# Reading a Minibinder's Interface with a Phasin

A phenylalanine sits on a helix of our target, a phasin protein from the Rhizobium/Agrobacterium group, with small, polar and acidic side chains nearby. What should an 86-residue minibinder offer such a surface?

Target sequence: MTEFQDIRIVELSEGESGAAEGPLTTMVLQLSADTPAAWSDAFNETWKGRASVMRRAATACGGTITSACMPYELQSQITEMNKIIAETNAFYRHSVEQAAARQDLELKHLKATLKYD

Starting binder: SPLTARERAAAKLLGLARLARESGDPGLGKFIELQARLIAGPSADRLEPDDSDDWDPEEREIVVRWLRIAARINPNAERLLRRVLQ

In silico complex, binder last:
Amino acid sequence: MTEFQDIRIVELSEGESGAAEGPLTTMVLQLSADTPAAWSDAFNETWKGRASVMRRAATACGGTITSACMPYELQSQITEMNKIIAETNAFYRHSVEQAAARQDLELKHLKATLKYD
Amino acid sequence: SPLTARERAAAKLLGLARLARESGDPGLGKFIELQARLIAGPSADRLEPDDSDDWDPEEREIVVRWLRIAARINPNAERLLRRVLQ
């Protein structure tokens, strides 16, 4: 199994950012790697579920996080995203390592029960 | 004042976080507690964990939605989901 490496924000994608969405601007943040689907789902649900009257939507998919916001909000958005990214990394790493250990143990148990007469 | 659906769901999540920690998965417990705090916002500091079997449909839907996502990658989250759905 390939070891999970923590996801992080690398930079603002100038080429994909800048389109107007009404008064807001589309901001695309490049991630350090393509995200596993389950990682993105966990990040997205956590972001969407926050209690906030002034939060902006954001979506992680593949190698990017996309949000529509005012440009002056972007730094604070990144700060909040980093907190949730860190927790998502920790949960994902913990969970995949635990699942791999369980599968290894199950395979060893199966091996111990087989007969080769 | 009465608790909102978000606050009731958060209290149930705090109970599940305790259960996860007591069952030997403190990493899952920490993540569930994070979800509860994010859902309830500032009021999370005043909530008590709700370990009761008394679930209303609104709080159950909120909790189940999140547990389904976690269960895709964490076997102990799947066990919690089955417990909630029974």

That phenylalanine is the target's Phe91. Every structure and outcome here is computed rather than measured. Each step alters the current lead, the best binder so far, and is judged against it.

## Step 1: Ile39Tyr

Ile39, on binder helix 2, only grazes target Gly49 and Ala51. Is tyrosine a good idea or a bad one?

Prediction: A good idea; computed affinity rises, and this becomes the current lead. Tyr39 rests against target Gly49, whose lack of a side chain may leave room for a ring. Binder Arg6 also gains target Ala51, while binder Pro75 leaves target Arg102.

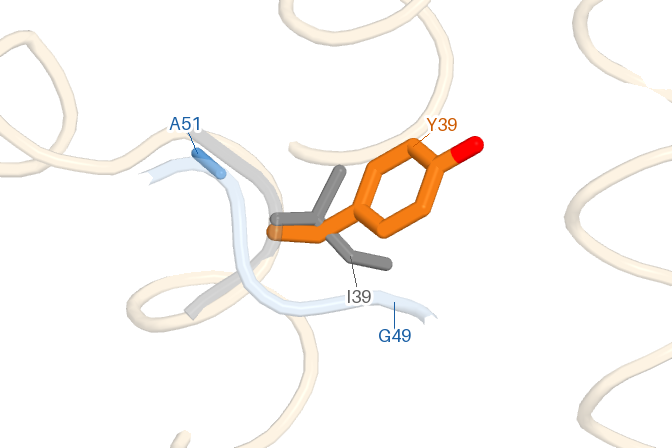
Ile39Tyr beside target Gly49 and Ala51, with the old side chain gray, the new one orange and target residues blue. The close-ups each come from a single predicted structure, whose polar contacts are dashed; the description keeps to bonds found in a majority of the models.

## Step 2: Ile69Asn

Ile69, on binder helix 3, lies against target Asp41, Ala42 and Glu45. Is it fair to say asparagine outperforms it?

Prediction: No, it is expected to underperform badly. No reliable bound arrangement emerges. Perhaps a polar amide is costly to bury here, and asparagine also suits helices poorly.

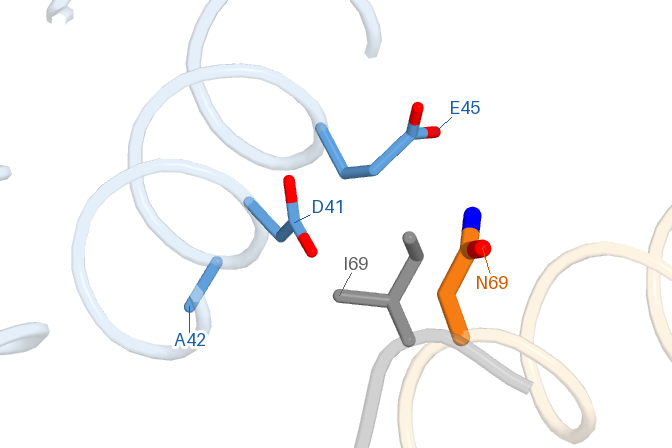
Ile69Asn with target Asp41, Ala42 and Glu45.

## Step 3: Asp25Thr

From a binder loop, Asp25 hydrogen-bonds to target His94 and Gln98. Is threonine an improvement?

Prediction: No, a large setback for modelled binding. Thr25 makes no lasting contact, and the binder sits differently, suggesting that the carboxylate helps set its orientation.

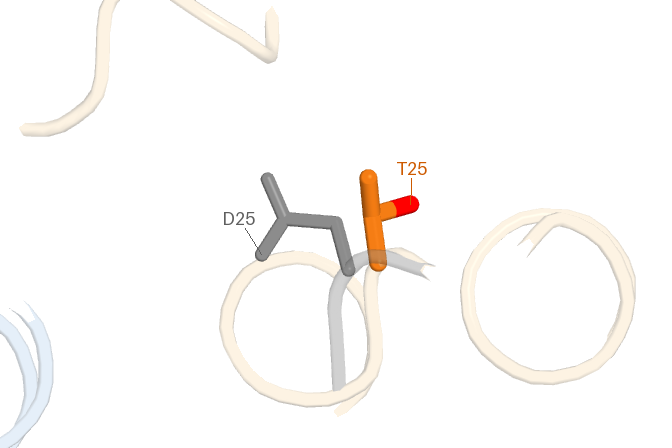
Asp25Thr, with the old binder laid onto the new pose and no target residue near enough to draw.

## Step 4: Gly27His + Arg72Tyr

Gly27 on binder helix 2 skims target Phe91 and His94, while Arg72 on helix 3 forms a salt bridge with target Asp41. What do these changes do?

Prediction: They severely impair computed binding. In an altered pose, His27 hydrogen-bonds to target Glu45 and meets Lys48 and Gly49; Tyr72 lies against target Ala90 and His94, hydrogen-bonding to the latter. Crowding at position 27, the lost bridge, or both could be responsible.

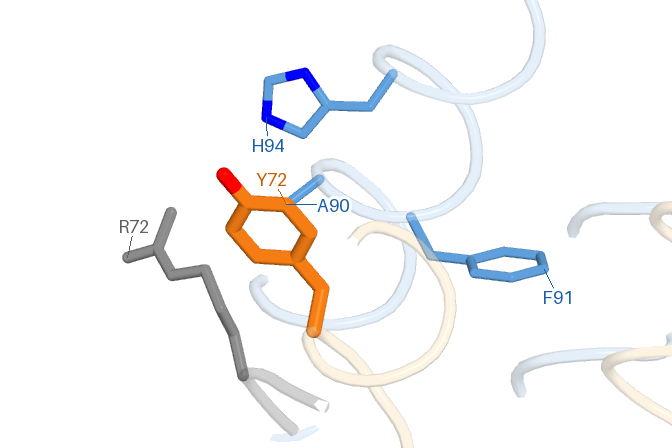
Arg72Tyr with target Ala90, Phe91 and His94, the old binder laid onto the new pose.

## Step 5: Trp66Ile

Trp66, on binder helix 3, leans on target Glu45 and Thr46. Suppose it became isoleucine: what would happen?

Prediction: Binding would likely improve, and the change is kept. Ile66 retains only Glu45, while binder Phe31 now reaches target Ala42. Removing the bulky ring may let the helices settle together.

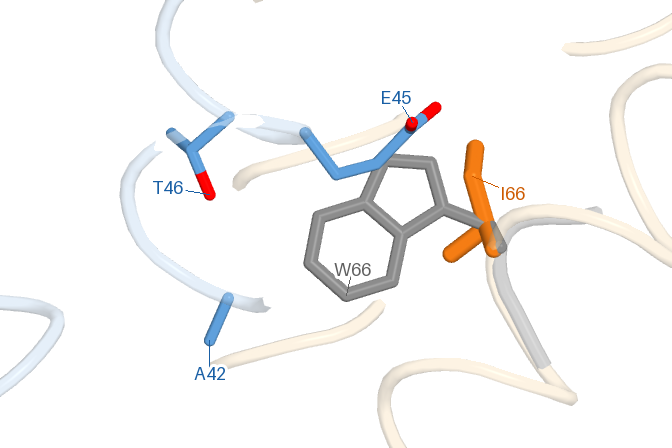
Trp66Ile with target Ala42, Glu45 and Thr46.

## Step 6: Leu34Phe + Ile69Ala

Leu34 on binder helix 2 touches target Glu87, and binder Ile69 covers target Asp41, Ala42 and Glu45. Good idea or bad to enlarge one and shrink the other?

Prediction: Good; expected affinity rises, and both changes join the current lead. Phe34 spans target Thr46, Ile84 and Glu87, while Ala69 keeps only Glu45. Binder Lys30 gains a salt bridge to target Glu87, and binder Arg72 settles against target Ala38 and Asp41, although binder Phe31, Leu38 and Ile66 give up contacts. The ring plausibly fills space between target helices, but neither change is tested alone.

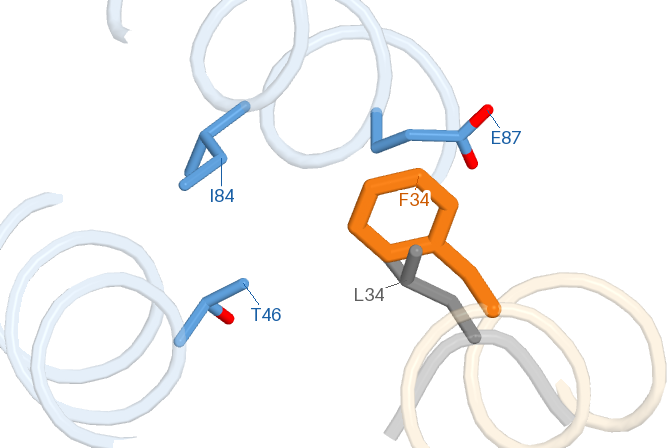
Leu34Phe with target Thr46, Ile84 and Glu87.

## Step 7: Phe31Glu

Phe31, on binder helix 2, rests against target Phe91. Would you say glutamate outperforms it?

Prediction: No, modelled binding is far poorer, with no dependable pose. Burying a charge against an aromatic ring, near acidic target Glu87, is probably expensive.

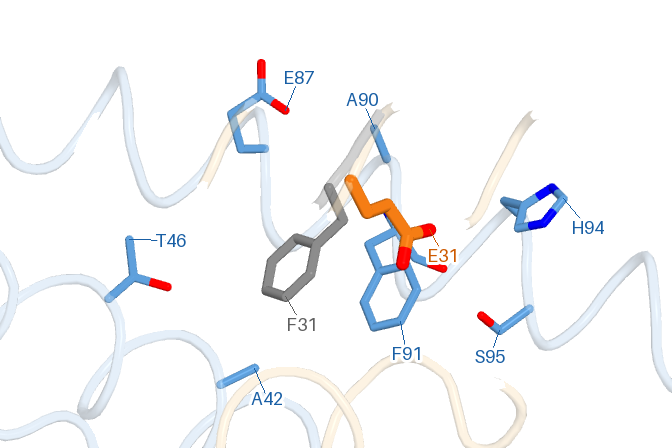
Phe31Glu laid onto the earlier pose, amid target residues including Ala42, Thr46, Glu87 and Phe91.

## Step 8: Lys30Arg

Lys30, on binder helix 2, pairs with the charge of target Glu87. Does arginine improve on it?

Prediction: No, computed binding is on par, so lysine stays. Arg30 forms the same salt bridge, suggesting either positive group serves.

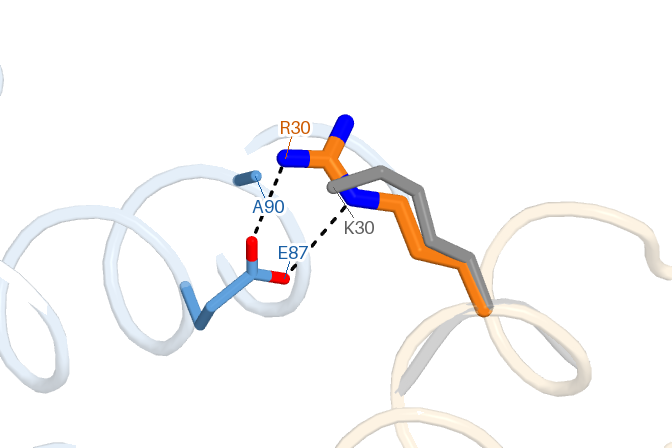
Lys30Arg with target Glu87 and Ala90.

## Step 9: Asn74Leu

Asn74, in a binder loop, touches target Phe91 and Ser95 and hydrogen-bonds to the serine. What does leucine do to binding?

Prediction: It is expected to impair it. Leu74 touches both residues but cannot make that bond, and binder Asp25 loses its bond to target Gln98. New hydrogen bonds, from the binder's Ile73 backbone to Ser95 and its Asn76 to Gln98, apparently do not compensate.

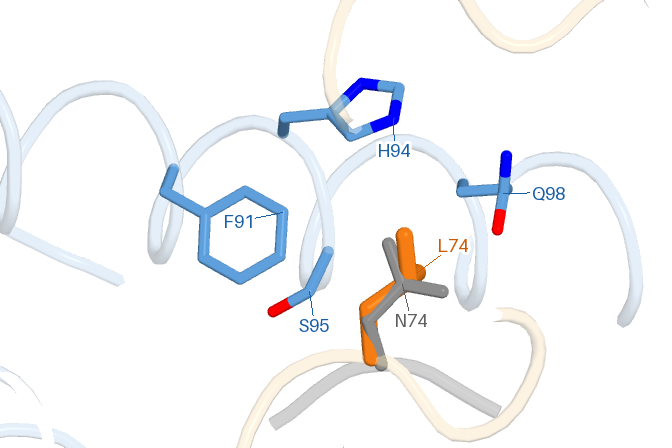
Asn74Leu with target Phe91, His94, Ser95 and Gln98.

## Step 10: Phe31Tyr

Suppose binder Phe31, lying against target Phe91, acquired a hydroxyl. What would follow?

Prediction: Little change in modelled binding, and phenylalanine stays. Tyr31 keeps Phe91 and hydrogen-bonds to target Thr46. That gain may be offset as binder Phe34 loses target Thr46 and Ile84, and binder Lys30 its salt bridge.

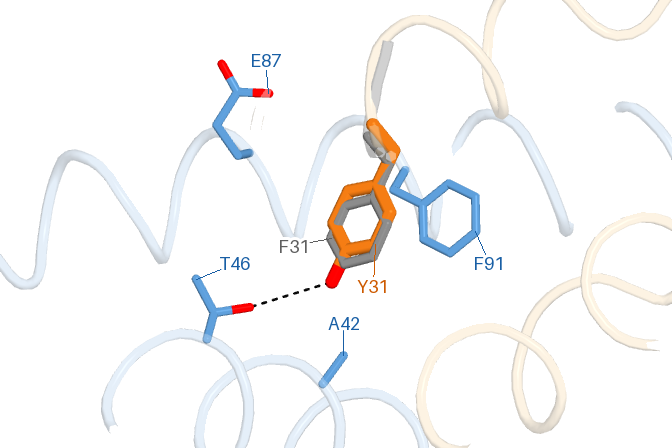
Phe31Tyr with target Ala42, Thr46, Glu87 and Phe91.

## Step 11: Tyr39Ile

Binder Tyr39 covers target Gly49. Is restoring isoleucine a good idea or a bad one?

Prediction: Neither, really; computed binding holds steady, and tyrosine stays. Ile39 only brushes target Gly49 and Ala51, but binder Arg6 and Leu38 gain hydrogen bonds to the backbone of target Arg50 and Ala51. Tyrosine's earlier advantage seems to depend on its surroundings.

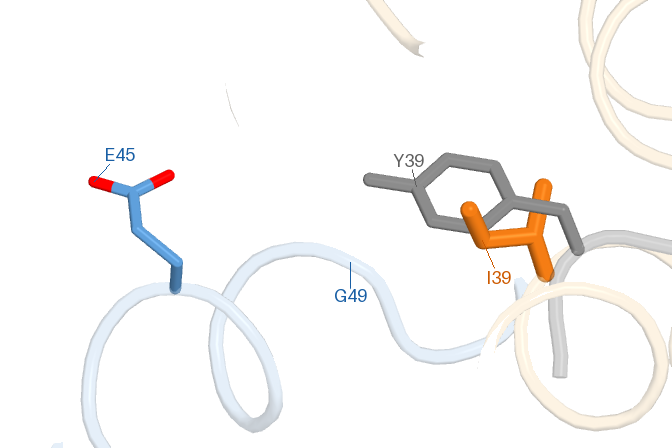
Tyr39Ile with target Glu45 and Gly49.

## Step 12: Phe34Arg

Binder Phe34 contacts target Thr46, Ile84 and Glu87. Can we say arginine outperforms it?

Prediction: No, it is expected to underperform. Arg34 forms a salt bridge with Glu87, but binder Lys30 loses its own, and the packing against Thr46 and Ile84 disappears. The variant seemingly sacrifices nonpolar contact merely to exchange bridges.

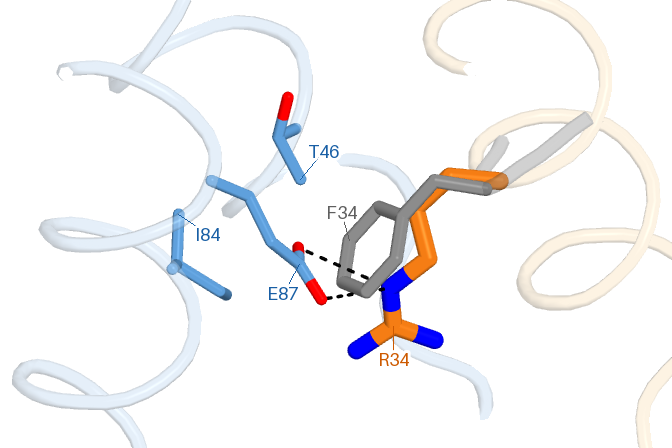
Phe34Arg with target Thr46, Ile84 and Glu87.

## Step 13: Arg65Tyr + Ile73Phe

On binder helix 3, Arg65 forms a salt bridge with target Glu45, and Ile73 nestles among target Ala38, Phe91 and Tyr92. Are two rings an improvement?

Prediction: No, modelled binding falls sharply, and no convincing pose remains. Phenylalanine may overfill the space at position 73, though this pair cannot separate the causes.

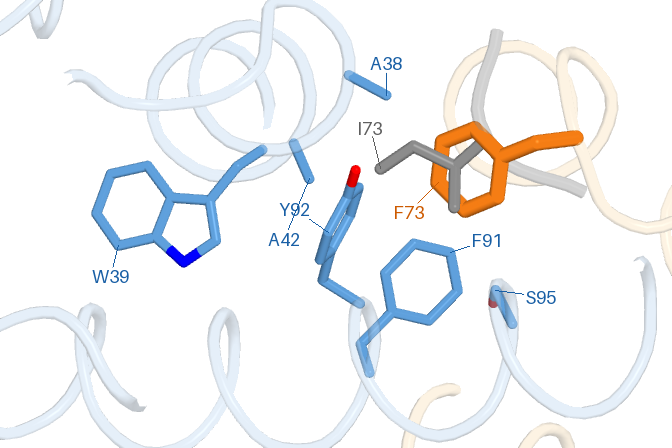
Ile73Phe amid target residues including Ala38, Trp39, Phe91 and Tyr92.

## Step 14: Arg65Ala

Binder Arg65 lies along target Glu45 and pairs with its charge. What does trimming it to alanine do?

Prediction: It leaves expected binding about unchanged, and arginine stays. Ala65 hardly reaches Glu45, so that bridge appears dispensable. Suspicion in the previous step shifts toward Ile73Phe, although tyrosine at position 65 could bring its own trouble.

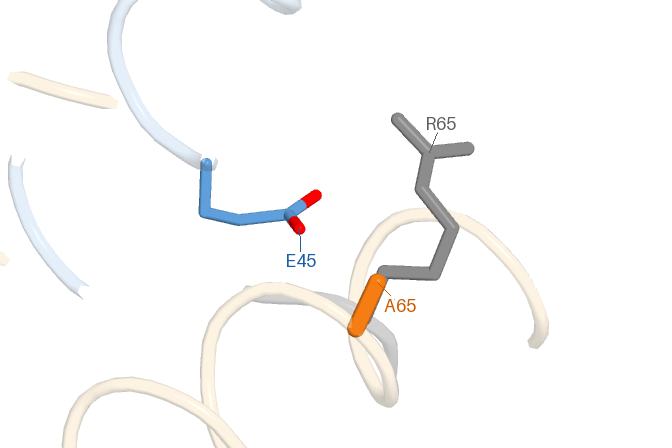
Arg65Ala with target Glu45.

## Step 15: Ser23Ile

Ser23, on binder helix 1, has no persistent target contact. What if it were isoleucine?

Prediction: Probably little change in computed binding, so serine stays. Ile23 finds no steady partner either, presumably being too far from the interface.

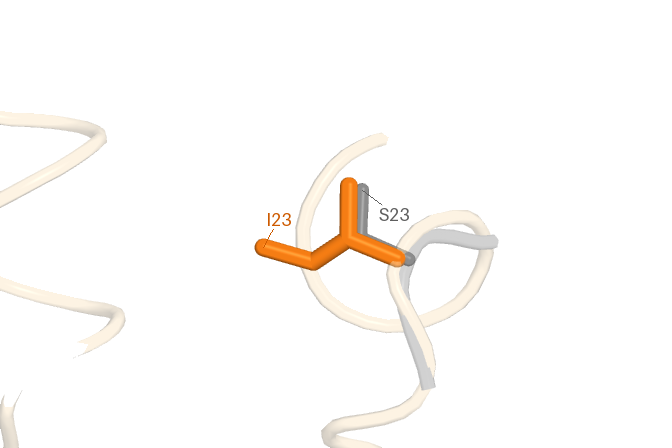
Ser23Ile, with no target residue close enough to show.

## Step 16: Leu28Tyr + Lys30Ile

On binder helix 2, Leu28 touches target Phe91 and Lys30 bridges to target Glu87. Good idea or bad to replace both?

Prediction: Bad; expected binding drops steeply, and the binder cannot be placed reliably. Tyrosine might crowd Phe91, since the Lys30 bridge vanishes harmlessly in steps 10 and 14, but isoleucine's own effect is unknown.

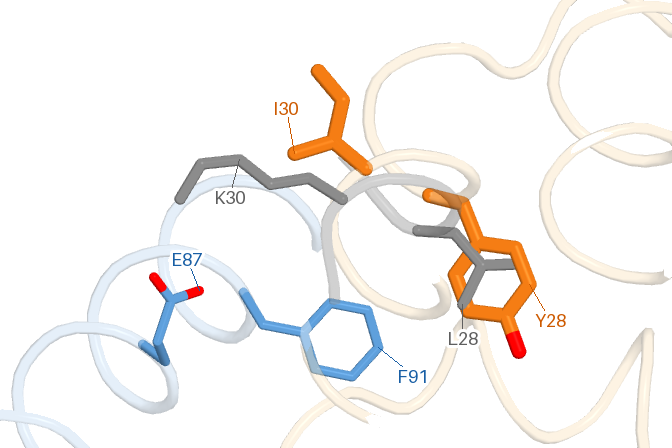
Leu28Tyr + Lys30Ile laid onto the earlier pose, with target Glu87 and Phe91.

## Step 17: Ala69Arg + Asn74Ile

Binder Ala69 touches target Glu45, while binder Asn74 meets target Phe91 and hydrogen-bonds to Ser95. Does this pair outperform the current lead?

Prediction: No, modelled binding is much weaker, without a trustworthy pose. Arginine may be too bulky despite the nearby acids, and isoleucine's side chain cannot hydrogen-bond; either could contribute.

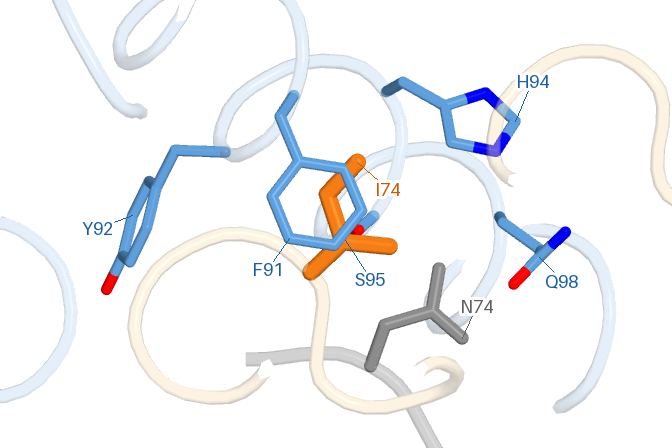
Asn74Ile laid onto the earlier pose, with target Phe91, Tyr92, His94, Ser95 and Gln98.

## What does this target want?

The best design carries Leu34Phe + Ile39Tyr + Trp66Ile + Ile69Ala and is predicted to bind far better than the start.

Final binder: SPLTARERAAAKLLGLARLARESGDPGLGKFIEFQARLYAGPSADRLEPDDSDDWDPEEREIVVRILRAAARINPNAERLLRRVLQ

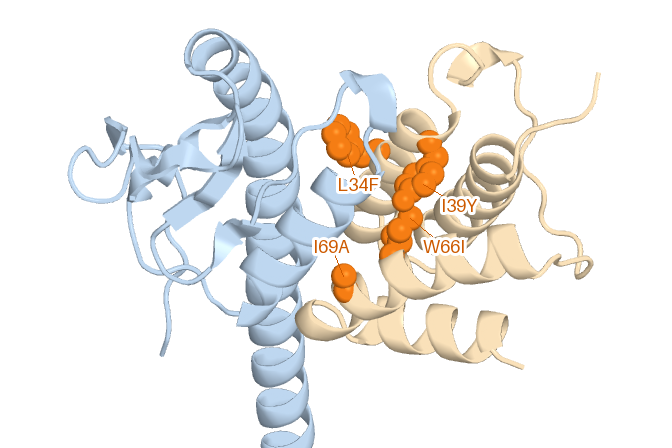
The final complex, target pale blue and binder pale orange, with side chains that differ from the start as orange spheres.

The predictions favor a largely nonpolar collar around target Phe91, built from binder Leu28, Phe31, Ala70 and Ile73, with tyrosine also acceptable at 31. They favor a ring at binder position 34 reaching target Thr46 and Ile84, alongside a small alanine at 69, and isoleucine over tryptophan at 66. At the edge, they favor hydrogen bonds from binder Asp25 to target His94 and Gln98, and from binder Asn74 to target Ser95.

Binder Lys30, Arg65 and Arg72 complement the target's acids, though the first two bridges appear expendable, and binder positions 23 and 39 allow some latitude. The predictions disfavor glutamate at binder position 31, arginine at 34, asparagine at 69, and losing the hydrogen bonds at 25 or 74. Extra bulk at 27, 28, 69 or 73 also looks risky, although that warning rests on paired changes.